Interface substitutions in a nanobody designed against a HigA family antidote protein

Target, an addiction module antidote protein of the HigA family from an Acidobacteriota bacterium: MARLKPIHPGEILREEFMVPLHLNANKLALALHVPAPSIYEIVKEERGISAEMALRLGYVFGTTPDFWLNLQSEFDLRVVRNQKEAKVKNQVRPLEVHG

Starting nanobody: EVQLQASGGGLVQAGGSLRLSCAASRSISDFVIMGWYRQAPGKQRELVASISNLGKALYPDSVKGRFAISRDNAENTVYLQMNSLKPEDTAVYYCNTLDSFGRKFWGQGTQVTVSS

The two are predicted to dock like this:
Amino acid sequence: MARLKPIHPGEILREEFMVPLHLNANKLALALHVPAPSIYEIVKEERGISAEMALRLGYVFGTTPDFWLNLQSEFDLRVVRNQKEAKVKNQVRPLEVHG
Amino acid sequence: EVQLQASGGGLVQAGGSLRLSCAASRSISDFVIMGWYRQAPGKQRELVASISNLGKALYPDSVKGRFAISRDNAENTVYLQMNSLKPEDTAVYYCNTLDSFGRKFWGQGTQVTVSS
């Protein structure tokens, strides 16, 4: 069964924002007022984007925080589908309701 | 599917100005970022301006103060005003978008040539 590769929000941050603007992790971390390791881990796709980080990114880049949170949620759901969807479909049934 | 049409390129003398347009096939408020990139022969494509759906414009240092990006939601169009043009600005200019799912779409290029 073919599996779709999930897109980590760190890939979007790195490739669509940082690279085009010539921002390295140190410069971005200074602008966000966060420790540089937090940014390194996100752009290496080793850490997700928290609600607080989404808020900070929204202010820096002029996006809504929801953009970053939705990327994270989509990534998380895709990972779970790839790993467990067949098991979940076998275990879980639609709720049956009687009148 | 998004279709982007860039236009407004041409030949201009150094110090001159041009205004590029990028018309989208659907509402530009649907995109998180719209941007202008350029590619000169033998070089990598590079960003020259972006504007978010909240109106924040960002520029690399190479064009800062000379280029201005703007948007017109009613016309579904993003503009790039280029002033004080230099021969180094000679390139094919492309517009692109980033949607809320992180997907990119590119338009056709328009040639800008700045003579010395």

The site combines nonpolar helical residues of the target, including Phe17, Pro20, Leu21, Val60, Phe61 and Phe67, with acidic Glu16 and a loop formed by Gly62, Thr63 and Thr64. In the starting nanobody, CDR1 meets Phe17, Thr63 and Phe67, and framework Leu47 covers Pro20 and Leu21. CDR2 follows the loop and reaches Leu21, while CDR3 faces Glu16 and Phe17. Numbering is sequential along each chain and follows no antibody scheme. All structures and effects on binding come from computational prediction, and none is measured.

Each substitution is in the binder, and each mutant is built on and compared with the running best, initially the starting nanobody.

For Ser100Ala with Lys104Met, the model reports impaired binding. CDR3 position 100 only grazes target Phe67 and Leu71 with either side chain. Binder Met104 still lies against target Glu16 but, being uncharged, cannot keep the lysine's salt bridge. That loss is the likelier cause, although the substitutions are not separated.

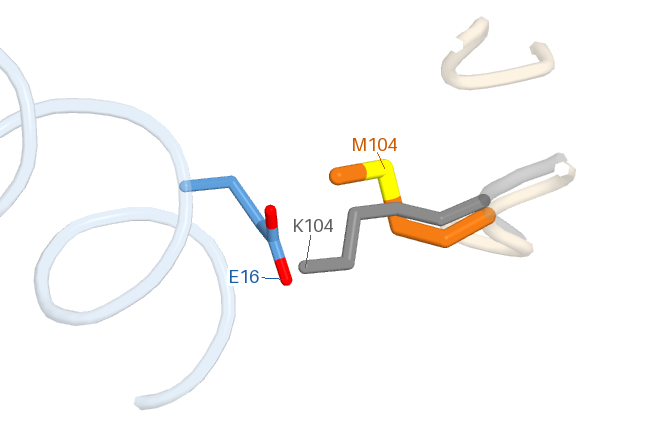
Lys104Met beside target Glu16, with the old side chain in gray, the new one in orange and target residues in blue. Here and below, any dashes link polar atoms that lie close in one sampled model; the text goes by what most predictions agree on, which may be fewer bonds.

Under Ser52Glu and Lys104Phe, predicted affinity falls sharply. The mutant cannot be placed reliably on the target, so its contacts are unknown. In the running best, CDR2 Ser52 hydrogen bonds to the backbone of target Gly62. A longer, charged glutamate may not fit there, and phenylalanine at binder position 104 cannot form the salt bridge with target Glu16.

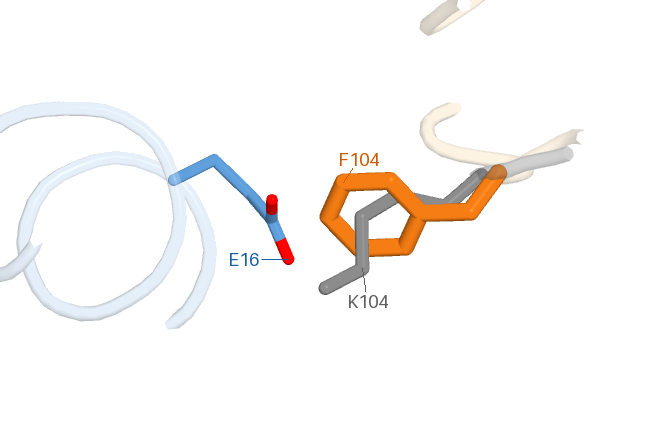
Lys104Phe near target Glu16, with the mutant superimposed on the earlier design's pose.

Put simply, Val32Gly with Ile33Leu is expected to make the binder stick more tightly. In CDR1, Gly32 largely gives up the valine's contact with target Thr63 and Phe67, while Leu33 keeps target Phe17 and also reaches Glu16. Binder Ser52 gains a hydrogen bond to the target's Phe61 backbone, and binder Asn53 bonds to the backbone and side chain of target Thr64. Binder Lys56 and Leu98 lose target Val60 and Phe17, respectively. Less bulk at position 32 may let CDR2 settle against the loop. Both substitutions are carried forward.

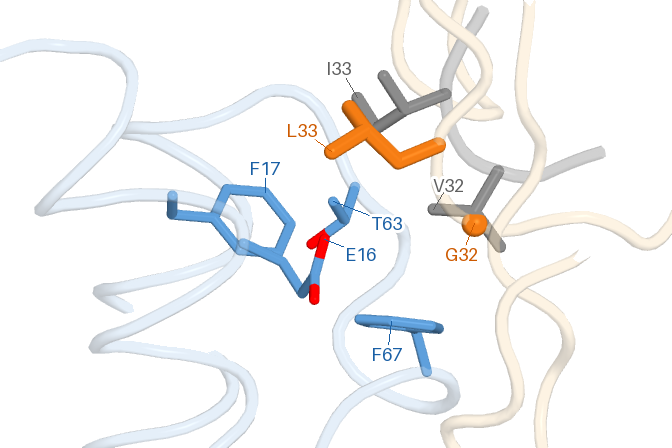
Val32Gly and Ile33Leu with target Glu16, Phe17, Thr63 and Phe67.

With Tyr59Met and Phe101Leu included, the binder is predicted to outbind the running best. CDR2 position 59 only brushes target Leu21 before and after. In CDR3, Phe101 rests against target Glu74, whereas Leu101 merely skims Leu71 and Glu74. These contacts do not explain the gain, which may be indirect, since binder Leu58 now reaches target Phe17 and Phe61. This mutant becomes the running best.

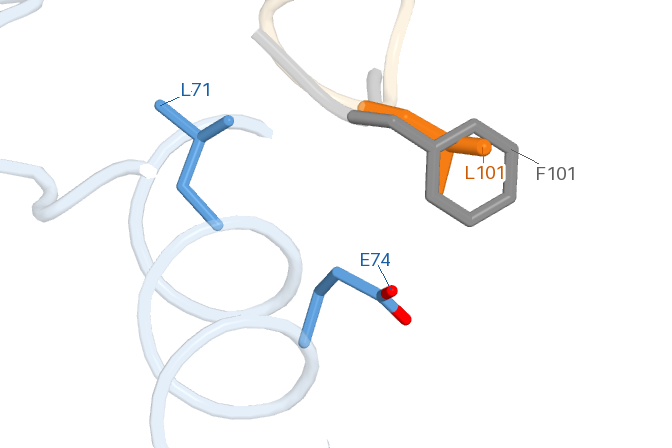
Phe101Leu with target Leu71 and Glu74.

Introducing Asn53Asp leaves predicted affinity about the same. At this CDR2 position, aspartate keeps the asparagine's contact with target Thr63 and its hydrogen bonds to Thr64, and also lies against Thr64. The two side chains are similar in shape and both accept hydrogen bonds, which probably explains the tolerance. The running best retains Asn53.

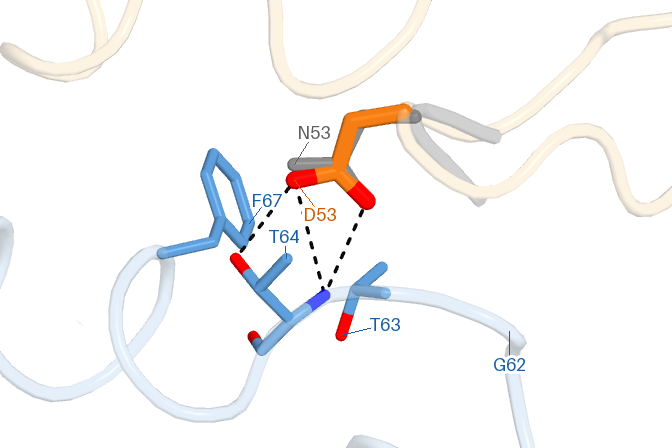
Asn53Asp with target Gly62, Thr63, Thr64 and Phe67.

For the mutant carrying Leu33Ile and Met59Tyr, computed binding strength is far lower than for the running best. Both substitutions restore starting residues. Binder Ile33 keeps target Phe17 but loses Glu16, and binder Tyr59 makes no lasting contact. Binder Leu58 loses target Phe17, and the hydrogen bonds from binder Ser52 and Leu54 to the target's Phe61 and Gly62 backbones, respectively, disappear. At least one of Leu33 and Met59 therefore appears to help seat CDR2.

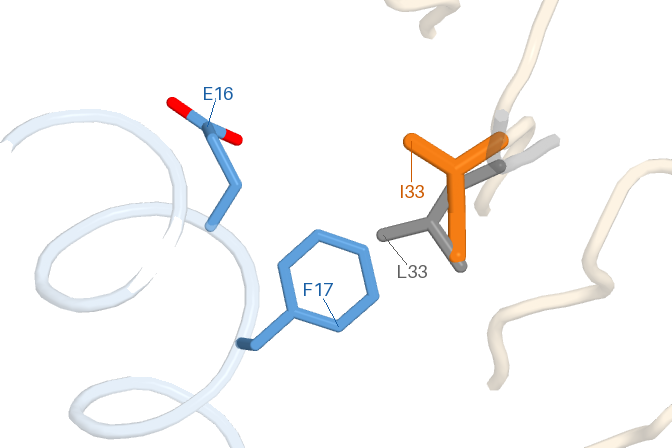
Leu33Ile with target Glu16 and Phe17.

For Leu54Glu with Leu58Ile, the model reports greatly impaired binding. In CDR2, Glu54 preserves the leucine's contacts with target Gly62, Thr63 and Thr64, including the main-chain hydrogen bond to Gly62. Binder Ile58 keeps target Leu21 but loses Phe17 and Phe61. Binder Leu47 also leaves target Leu21, and binder Ser52 and Asn53 lose hydrogen bonding. Isoleucine branches closer to the backbone and may fit the aromatic patch poorly, though the new charge at position 54 could also contribute.

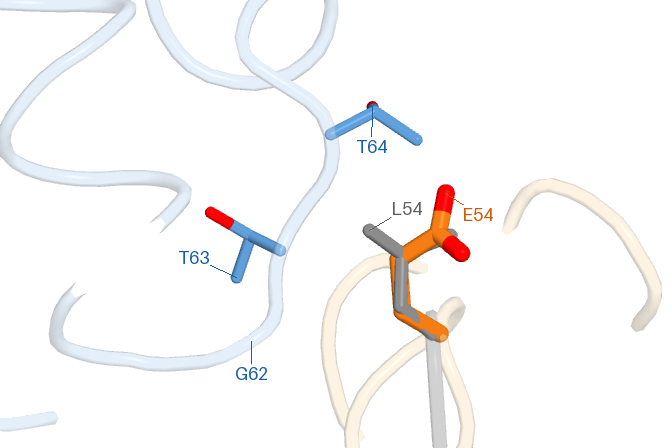
Leu54Glu with target Gly62, Thr63 and Thr64.

Under Leu58Ala, predicted affinity drops. Binder Ala58 still touches target Leu21, but its methyl group does not reach Phe17 or Phe61. This lone substitution shows that the leucine matters in the model, most likely because it buries nonpolar surface against these aromatic rings.

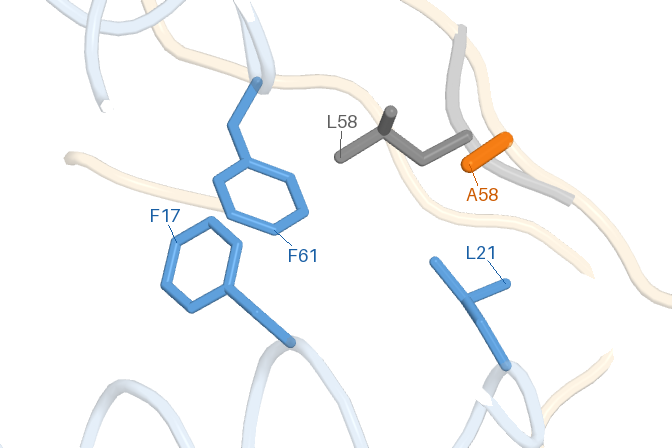
Leu58Ala with target Phe17, Leu21 and Phe61.

Leu54Tyr together with Leu98Tyr is expected to make the binder stick far less tightly. No dependable arrangement of the complex emerges. In the running best, binder Leu54 lies along the target's Gly62 to Thr64 loop, and CDR3 Leu98 sits among target Ile12, Glu16 and Phe67. A large, rigid ring could crowd either location, and the result does not say which.

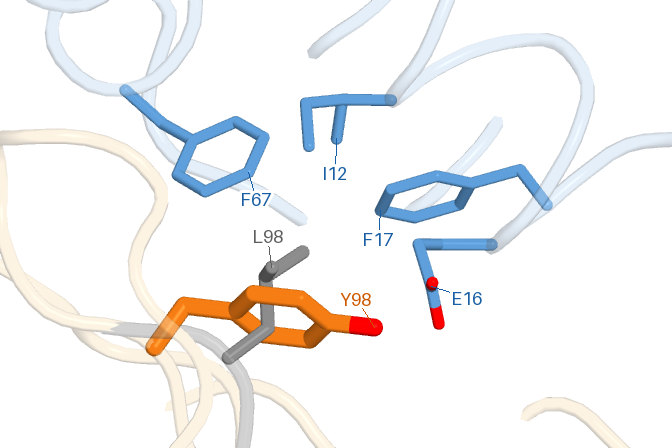
Leu98Tyr with target Ile12, Glu16, Phe17 and Phe67.

As long as Leu58Arg and Asp99Ser are included, the binder is predicted to fall far short of the running best. Binder Arg58 keeps only target Leu21, losing Phe17 and Phe61, and binder Leu47 loses Leu21. CDR3 position 99 stays peripheral, with aspartate grazing target Phe67 and serine grazing Phe67 and Leu71. Placing a charge at the nonpolar patch is a plausible cost, although the serine's share is unknown.

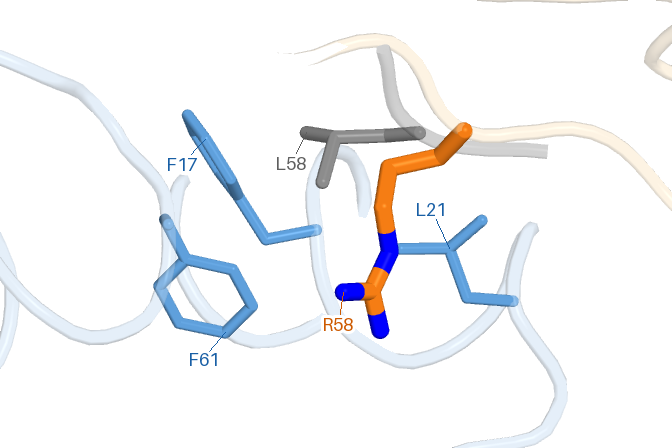
Leu58Arg with target Phe17, Leu21 and Phe61.

Introducing Gly102Ala keeps computed affinity essentially level. CDR3 Gly102 only skims target Ile7, Ile12 and Leu71, whereas the alanine methyl settles against Ile7 and Ile12. Binder Ser100 also gains target Phe67 and Asn70. There seems to be room for a methyl group, but the added contact brings no clear benefit, and Gly102 stays.

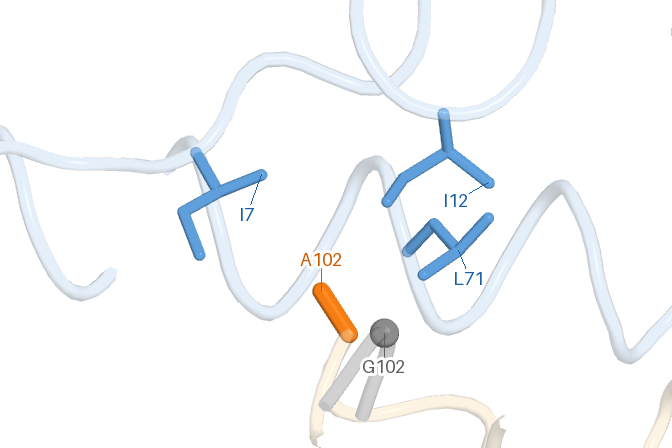
Gly102Ala with target Ile7, Ile12 and Leu71.

With Gly32Val and Leu33Lys, predicted binding strength is lower than for the running best. Binder Val32 regains target Thr63 and Phe67, while binder Lys33 keeps target Glu16 and Phe17 and adds a hydrogen bond to the Glu16 backbone. However, binder Ser52 loses its bond to the target's Phe61 backbone, and binder Asn53 loses its bonds to target Thr64. These are also absent from the starting design, which shares Val32, so valine may hold CDR2 off the loop. The lysine could contribute too.

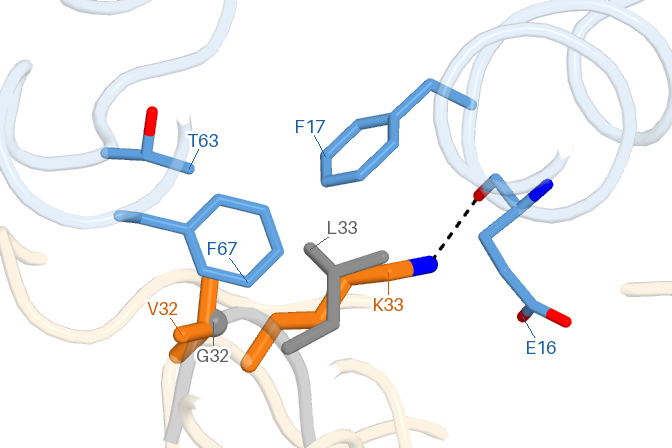
Gly32Val and Leu33Lys with target Glu16, Phe17, Thr63 and Phe67.

For Leu33Pro with Leu58Met, the model reports severely impaired binding. Binder Pro33 keeps target Phe17 but not Glu16, and binder Met58 keeps target Leu21 but neither Phe17 nor Phe61. Hydrogen bonds from binder Ser52 to target Phe61 and from binder Asn53 to target Thr64 are lost. Proline may distort CDR1, and methionine's failure to engage the rings suggests that position 58 needs the right shape as well as hydrophobicity.

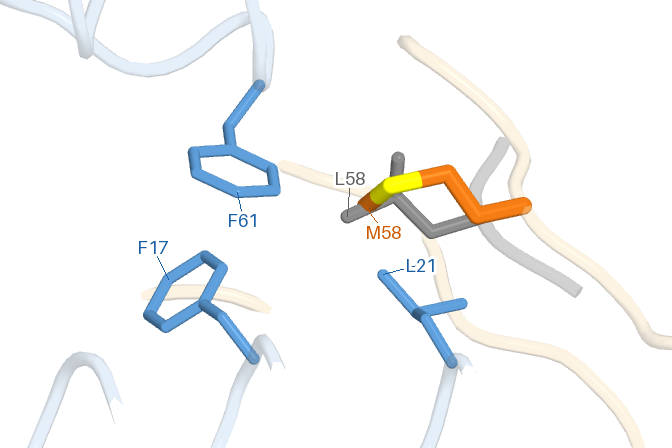
Leu58Met with target Phe17, Leu21 and Phe61.

Under Gly32Ala, predicted affinity rises. The CDR1 alanine rests against target Phe67, which glycine only brushes. Binder Leu98 shifts from target Phe67 to Phe17. Binder Asn53 loses its bond to the target's Thr64 side chain but keeps that to the backbone. A methyl group seems to supply nonpolar contact without the crowding suspected for valine. This mutant becomes the running best.

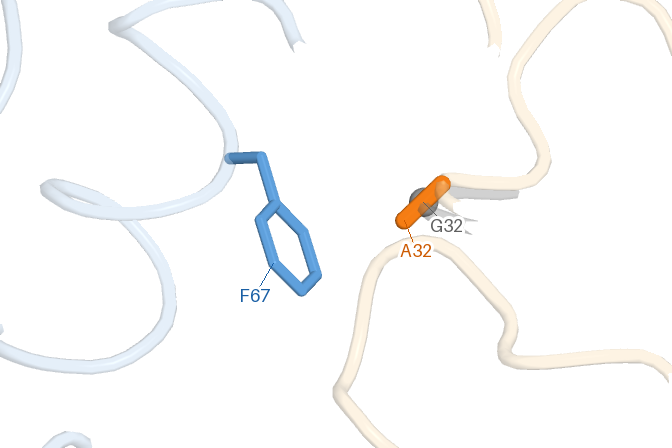
Gly32Ala with target Phe67.

Put simply, Leu33Ala with Leu58Gln is expected to make the binder stick much less tightly. In the current running best, binder Leu33 contacts target Phe17, and binder Leu58 contacts target Leu21 and Phe61. Ala33 has no persistent partner, and polar Gln58 keeps only Leu21. Binder Ser52 also loses its bond to the target's Phe61 backbone. Uncovering both aromatic residues probably accounts for the large drop.

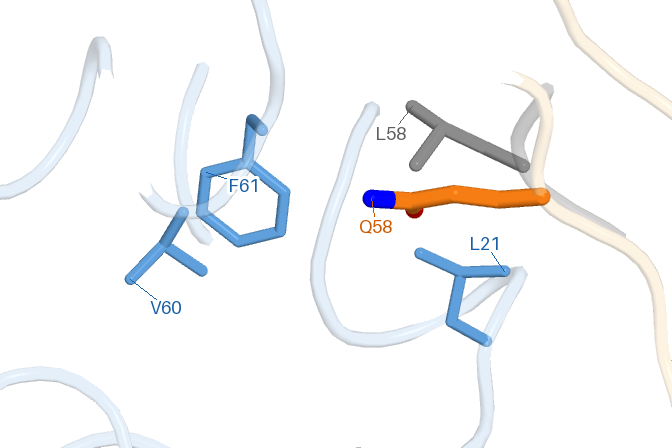
Leu58Gln with target Leu21, Val60 and Phe61.

With Leu33Val and Arg103Tyr included, the binder is predicted to underperform the running best. Binder Val33 still meets target Phe17, and CDR3 position 103 exchanges target Leu4 for Ile7. The bond from binder Ser52 to the target's Phe61 backbone is again lost. Every replacement of Leu33 shares that loss, which suggests that the leucine helps position CDR2, though each comes with a second substitution.

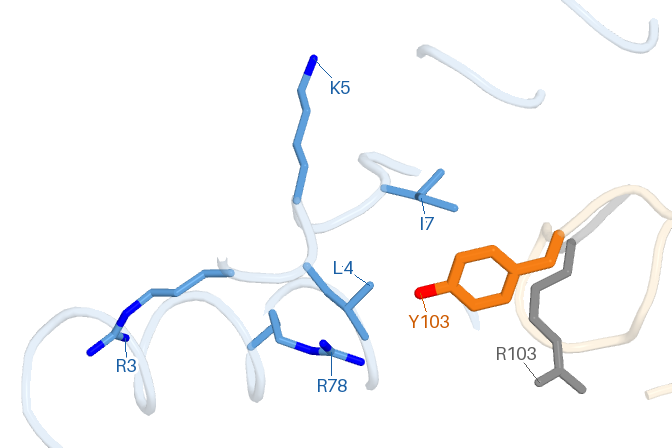
Arg103Tyr with target Arg3, Leu4, Lys5, Ile7 and Arg78.

The best design overall carries Val32Ala, Ile33Leu, Tyr59Met and Phe101Leu. It has a confidently modelled interface and is predicted to bind far better than the starting nanobody.

Final nanobody: EVQLQASGGGLVQAGGSLRLSCAASRSISDFALMGWYRQAPGKQRELVASISNLGKALMPDSVKGRFAISRDNAENTVYLQMNSLKPEDTAVYYCNTLDSLGRKFWGQGTQVTVSS

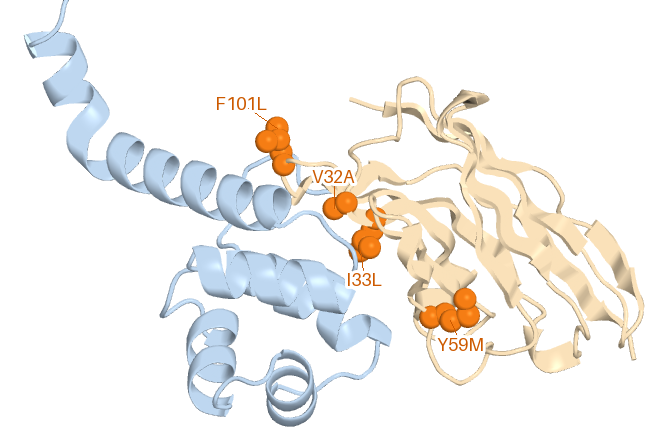
The final complex, with the target in pale blue, the binder in pale orange and side chains that differ from the start as orange spheres.

The predictions favor a binder that covers the target's nonpolar patch with aliphatic side chains of the right size. Binder Leu58, against target Leu21 and Phe61, and binder Ala32, against target Phe67, have the most direct support. Binder Leu33 and Leu98 cover target Phe17, and binder Leu47 covers target Pro20 and Leu21. Met59 and Leu101 are favored as a pair, apparently for indirect reasons.

Around this patch, the predictions favor a small hydrogen bonding residue at binder position 52 and asparagine or aspartate at 53, facing the target's Phe61 to Thr64 backbone. They also favor Leu54 along that loop and a positive charge at 104 opposite target Glu16. Position 102 tolerates glycine or alanine. Shortening Leu58 to alanine is disfavored. On evidence from paired substitutions, so are other replacements of Leu58 or Leu33, valine at 32, glutamate at 52, tyrosine at 54 and 98 together, and loss of the Lys104 salt bridge.